Engineer: The target is a BrnT family toxin from Chloroflexota: MKIEELEWDDQNIEHIAKHEVTPQEVEDVCFGLHISQRVGERRHVLSGQSSAGKYLNVVVERLGGQRFRPITAFEMSDNYKRTYKKRLRGKGGT

The starting antibody Fv, numbered sequentially along each chain, is: VH: QVQLVQSGAEVKKPGASVKVSCKAFGYTFTDYTIHWVRQAPGQGLEWVGWIMPQVGLTNYAQKFQGRVTMTRDTSISTAYMELSRLRSDDTAVYYCARIRDKFSFNDPFPYWGQGTMVTVSS VL: DIQMTQSPSSVSASVGDRVTIACRASQSIINSLNWYQQRPGKAPQLLIYAASKLQSGVPSRFSGSGSGTDFTLTINSLQPEDFATYYCQQSSGLRATFGGGTKLEIK

Computed backbone of the complex, before any changes:
Amino acid sequence: MKIEELEWDDQNIEHIAKHEVTPQEVEDVCFGLHISQRVGERRHVLSGQSSAGKYLNVVVERLGGQRFRPITAFEMSDNYKRTYKKRLRGKGGT
Amino acid sequence: QVQLVQSGAEVKKPGASVKVSCKAFGYTFTDYTIHWVRQAPGQGLEWVGWIMPQVGLTNYAQKFQGRVTMTRDTSISTAYMELSRLRSDDTAVYYCARIRDKFSFNDPFPYWGQGTMVTVSS
Amino acid sequence: DIQMTQSPSSVSASVGDRVTIACRASQSIINSLNWYQQRPGKAPQLLIYAASKLQSGVPSRFSGSGSGTDFTLTINSLQPEDFATYYCQQSSGLRATFGGGTKLEIK
């Protein structure tokens, strides 16, 4: 999924900090290689890795066009990491 | 002790709506996704959807898109499932269930509510 | 969505028997397969998660095996209280799906 811009405010920065996630880690996932799944009218789950290799799920809400607001982010469970790795290989081909 | 307590049985006419509640005890409500699963008399388990109470994020089975709404009230640790435009084949026991791991979507369900019978009379 | 197919739909067995129940996924779910027991009139109870891990308080006569698409629940030395319906559920995708169930009847 293409994302051009993320909107940050004190509320969503503070929220993801409760999960030990930084805005930079969210941006690594959103602007990097990820798998996306729609989870509502305007919301998507992006699954990917930070630059340091941390496995994250990031929930974003579409604001219009390719602008999004991060809602929450947290580490993948061990079970979901396996699913993510398999889907990522399938998405990227051989 | 983790416990999920559901609202009482409901009898509805076709075309009406029903809202079932699921009150959580013994854990931090916002940390765990709640799933809703139904079971028609003599039939198997059918997944309806989930809600992540932390942010109100939902995901529904395709069959229920446009008819189901899942909400929560974090101030009273309660999740809700509302099903609209009821028909006789919506007659079922509706369960809420909590996932095993914090901050996940789909997971094993170690904790279940007692079930809420919804009867849609024809 | 990932479809789950259970077999058989029902089985009759005697106390002390060994019973196996199969569950097949429409695509690989690695080990994200969970088993539930449901006694008549009761909510389901988690037995096995991650294909083979026993939930706390579950008797050791229950075991799970398999990976990828093919999974098995085994009950060794069947007891009268094992009279129930058994369901598999995949937890690999964002949405859960259940198998159709297997009703275990005691002869």

Analyst: Every structure and outcome here is predicted, and none is measured.

Engineer: Heavy-chain H:L57, in CDR-H2, rests against target V39, R43 and V59. Does H:L57W improve affinity?

Analyst: No, predicted affinity drops sharply, and no reliable pose emerges. Tryptophan is probably too bulky for the space leucine fills.

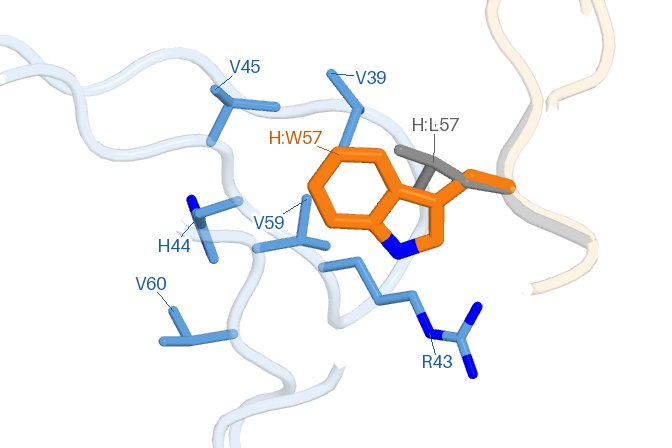
H:L57W overlaid on the parent's pose, with the old side chain gray, the new one orange and target residues, including V39, R43 and V59, blue. The close-ups each come from a single predicted structure, whose polar contacts are dashed; some don't hold up in repeat predictions, and the text doesn't count them.

Engineer: H:F105, in CDR-H3, lies against target V45, N57 and F74. How does H:F105Y rank against the parent?

Analyst: Far below it in the predictions, with no dependable pose. The added hydroxyl may be costly to bury against this largely nonpolar patch.

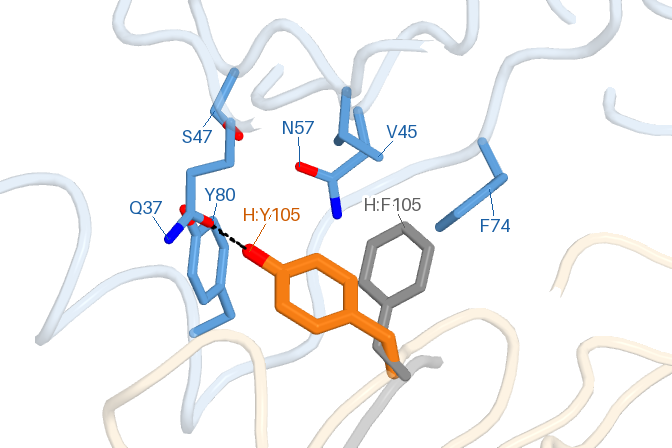
H:F105Y with target residues including V45, N57, F74 and Y80.

Engineer: Light-chain L:I30, in CDR-L1, leans on target R82. Does L:I30T help, hurt or do neither?

Analyst: It is predicted to hurt. Threonine keeps no stable target contact, and the pose shifts, with H:F105 now reaching target V59. Isoleucine's larger hydrocarbon surface probably suits the arginine's aliphatic stem better.

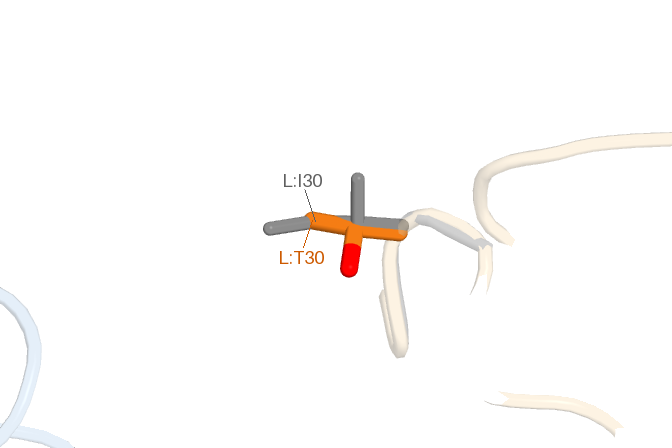
L:I30T, with the parent overlaid on the new pose.

Engineer: Does H:F105M, replacing the ring against target V45, N57 and F74, gain or lose affinity?

Analyst: It loses predicted affinity. Methionine retains only the V45 contact, suggesting that a flexible chain covers this patch less well than a flat ring. L:K53 also comes near target R82, a possible repulsion.

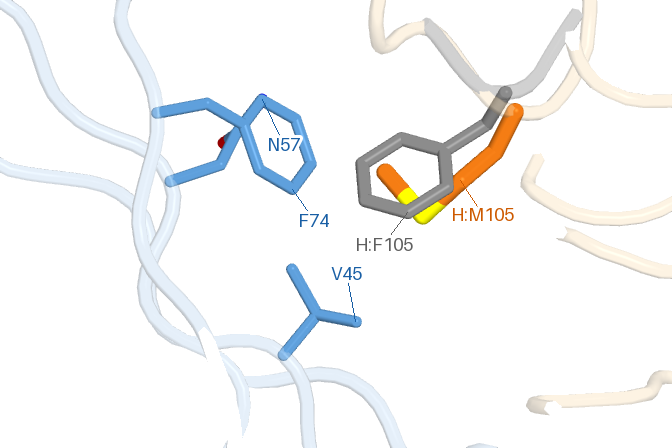
H:F105M with target V45, N57 and F74.

Engineer: H:G56, in CDR-H2, only grazes target R43. How would H:G56Y change engagement?

Analyst: It strengthens modelled engagement, and this design becomes the parent. H:Y56 has a backbone hydrogen bond with R43. The ring has no evident partner, so the benefit may come from restraining a flexible glycine position.

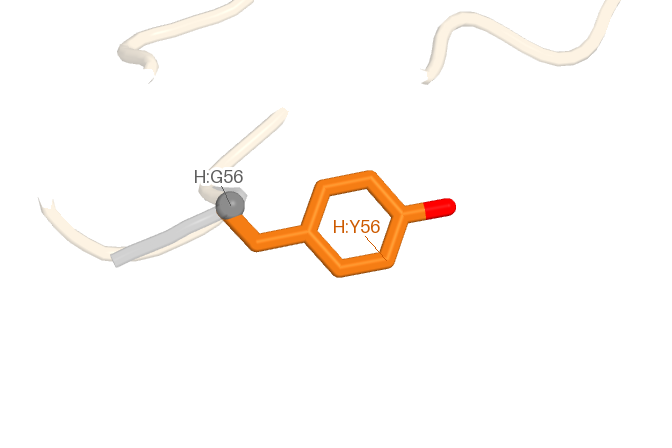
The H:G56Y substitution in close-up.

Engineer: Nearby, H:Q54 touches target H15 and hydrogen-bonds to target H19. Tighter or looser binding after H:Q54Y?

Analyst: Looser, by prediction. Tyrosine hydrogen-bonds to H15 and its backbone but merely rests against H19. The new bonds apparently fail to make up for the lost H19 bond or the added bulk.

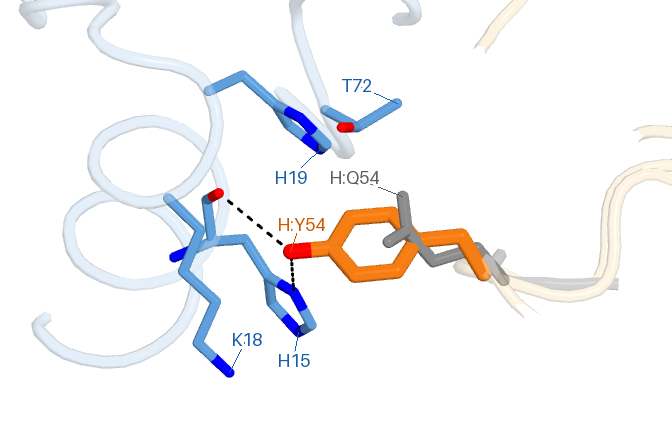
H:Q54Y with target H15, K18, H19 and T72.

Engineer: Does H:F105V, putting a branched side chain in place of the ring against target V45, N57 and F74, improve affinity?

Analyst: No, computed affinity falls steeply, and the pose is uncertain. Valine is hydrophobic but probably too short to span the patch.

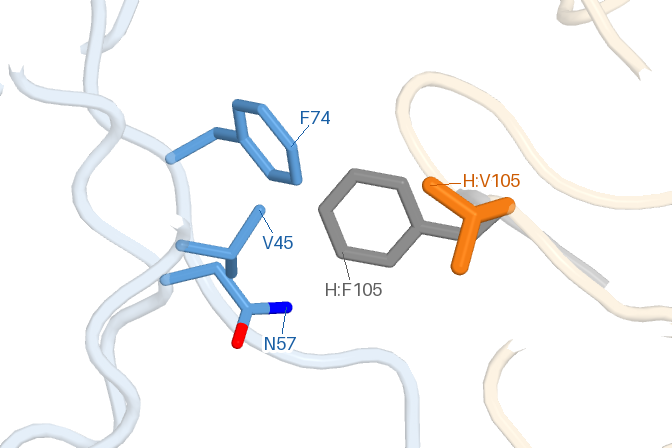
H:F105V overlaid on the parent's pose, with target V45, N57 and F74.

Engineer: Where does H:F105H rank, with a different ring facing those same three residues?

Analyst: Far below the parent in predicted binding, again without a trustworthy pose. Histidine is smaller and more polar than phenylalanine, so aromaticity alone seems insufficient.

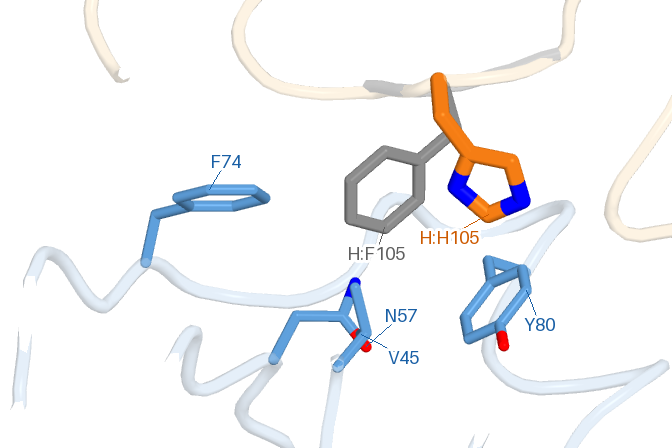
H:F105H overlaid on the parent's pose, with target V45, N57, F74 and Y80.

Engineer: L:S32, in CDR-L1, hydrogen-bonds to target N79. Is L:S32N helpful, harmful or neutral?

Analyst: Neutral in the predictions, so serine stays. Asparagine lies against N79 and bonds to target T83 instead, plausibly an even trade.

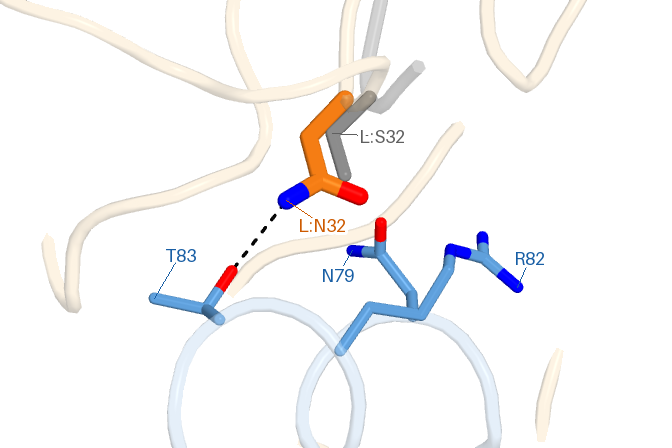
L:S32N with target N79, R82 and T83.

Engineer: H:F103, in CDR-H3, sits against target H19 and F74. Does H:F103Y gain or lose affinity?

Analyst: Neither; predicted affinity is about the same, and the parent stands. The ring keeps both contacts, while the hydroxyl appears tolerated without adding anything.

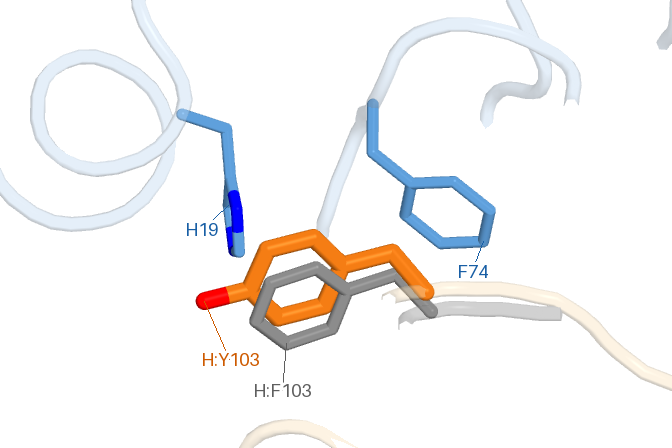
H:F103Y with target H19 and F74.

Engineer: How would L:S32D, replacing the serine bonded to target N79 with an acid, change engagement?

Analyst: Modelled engagement hardly changes, so it is not carried forward. Aspartate touches N79, forms a salt bridge with target R82 and hydrogen-bonds to target T83, while H:F105 picks up target Y80. The cost of stripping water from the carboxylate may cancel these gains.

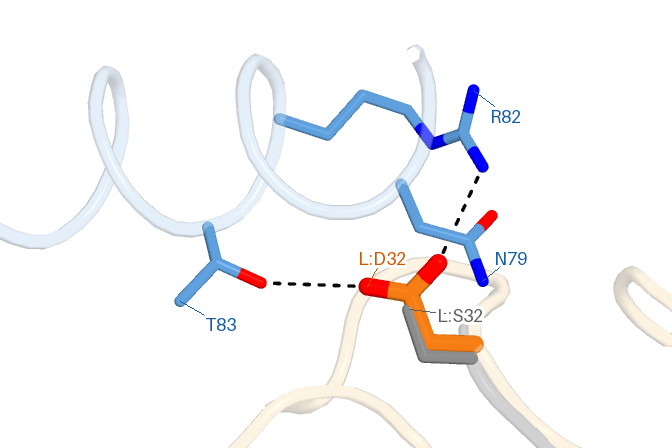
L:S32D with target N79, R82 and T83.

Engineer: Its neighbor L:N31 hydrogen-bonds to target R82. Tighter or looser after L:N31Y?

Analyst: Neither, really, as computed, and asparagine stays. Tyrosine only brushes R82, which suggests that the original bond contributes little.

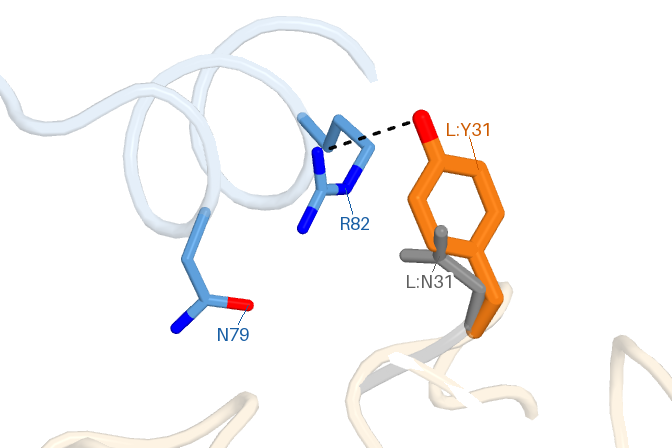
L:N31Y with target N79 and R82.

Engineer: H:Q54 contacts target H15 and bonds to target H19. Does H:Q54E improve affinity?

Analyst: Yes, predicted affinity improves, making this design the parent. Glutamate keeps the H15 packing and hydrogen-bonds to both histidines. It has nearly glutamine's shape, but its two acceptor oxygens probably suit the pair better, especially if either histidine is protonated.

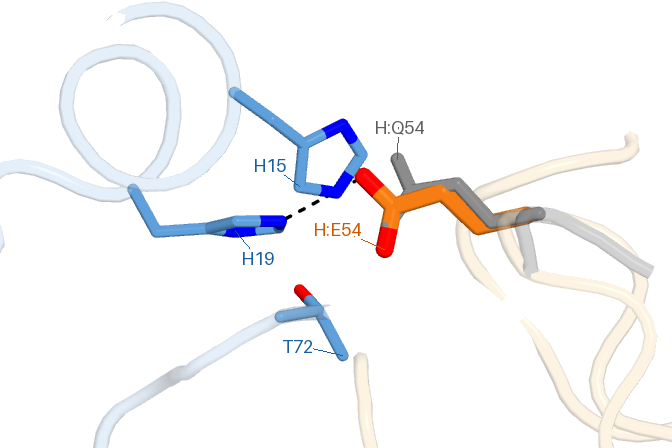
H:Q54E with target H15, H19 and T72.

Engineer: How does H:E54V rank, with a nonpolar residue replacing the partner of target H15 and H19?

Analyst: It is predicted far below the parent. Valine scarcely reaches H15 and loses both hydrogen bonds, the likely cause of the drop.

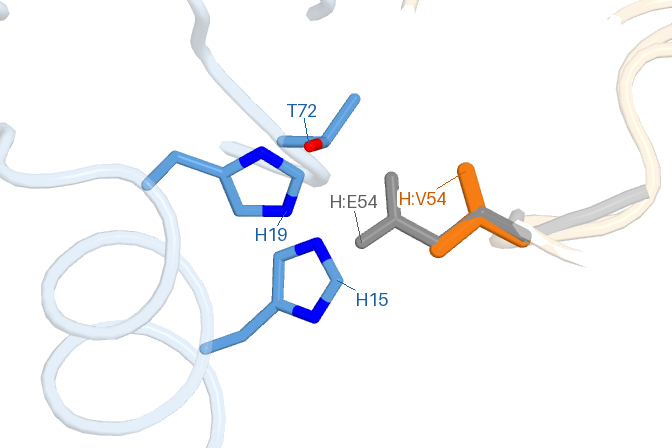
H:E54V with target H15, H19 and T72.

Engineer: Rate L:S32H, at the serine that bonds to target N79: helps, hurts or neutral?

Analyst: It hurts predicted binding. Histidine rests on N79 and bonds to its backbone and to target T83, which L:I30 now also touches. These contacts don't explain the loss, though the ring may be harder to accommodate than serine, asparagine or aspartate.

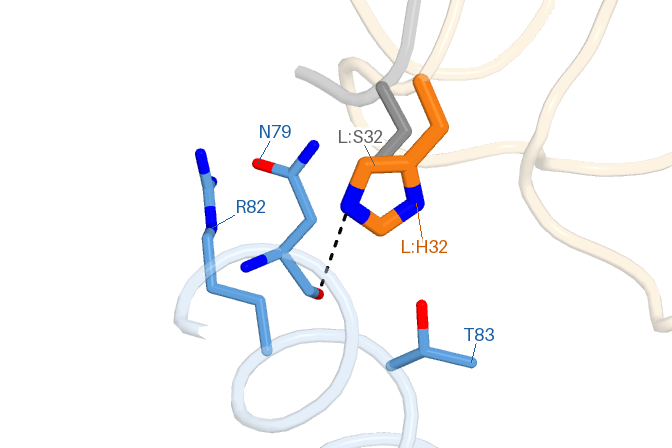
L:S32H with target N79, R82 and T83.

Engineer: H:D101, in CDR-H3, makes only glancing contact with target S77. Does H:D101P gain or lose affinity?

Analyst: It gains predicted affinity and is carried forward. Proline also just skims S77, but H:S104 and H:D107 now hydrogen-bond to that serine, and H:N106 gains a backbone hydrogen bond with target N79. Proline may hold the loop in a shape that presents these neighbors, although removing the charge could also matter.

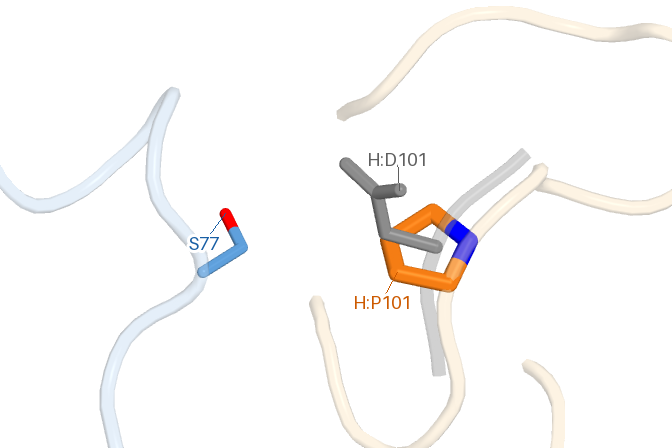
H:D101P with target S77.

Engineer: H:L57 nestles against target V39, R43 and V59. Tighter or looser after H:L57N?

Analyst: Much looser, by prediction, with no convincing pose. Asparagine is near leucine's size but polar. Taken with the tryptophan design, this suggests the site needs both moderate size and hydrophobicity.

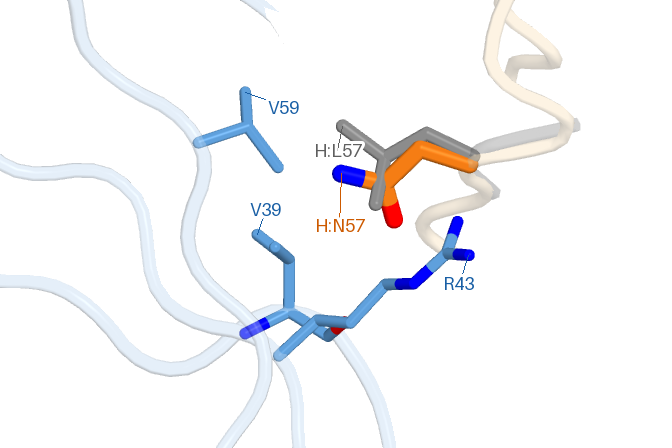
H:L57N overlaid on the parent's pose, with target V39, R43 and V59.

Engineer: Which design is best overall?

Analyst: The one combining H:G56Y, H:Q54E and H:D101P, which ranks far above the start in predicted binding and has a confidently modelled interface. Its sequence is: VH: QVQLVQSGAEVKKPGASVKVSCKAFGYTFTDYTIHWVRQAPGQGLEWVGWIMPEVYLTNYAQKFQGRVTMTRDTSISTAYMELSRLRSDDTAVYYCARIRPKFSFNDPFPYWGQGTMVTVSS VL: DIQMTQSPSSVSASVGDRVTIACRASQSIINSLNWYQQRPGKAPQLLIYAASKLQSGVPSRFSGSGSGTDFTLTINSLQPEDFATYYCQQSSGLRATFGGGTKLEIK

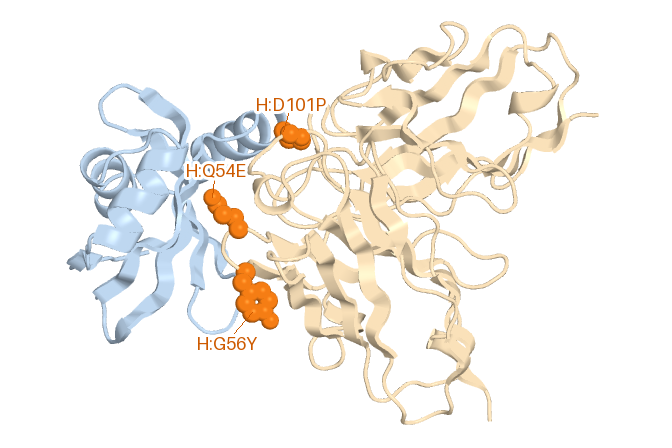
The whole final complex, with the target pale blue, the binder pale orange and the side chains from H:Q54E, H:G56Y and H:D101P as orange spheres.

Engineer: What does this target want from a binder?

Analyst: The predictions favor two closely fitted hydrophobic anchors: H:L57 against target V39, R43 and V59, and H:F105 against target V45, N57, F74 and Y80. They also favor glutamate at H:54, facing target H15 and H19, and isoleucine at L:30, against target R82 and K86. Tyrosine at H:56 and proline at H:101 are preferred too, probably for the way they shape their loops.

There is more latitude elsewhere: H:103 and L:31 accept tyrosine, and L:32 accepts small polar or acidic residues, all without a predicted gain. The substitutions to avoid are those that change either anchor's size, shape or polarity, put valine or tyrosine at H:54, reduce L:30 to threonine or place histidine at L:32. Extra contacts alone do not ensure better predicted binding.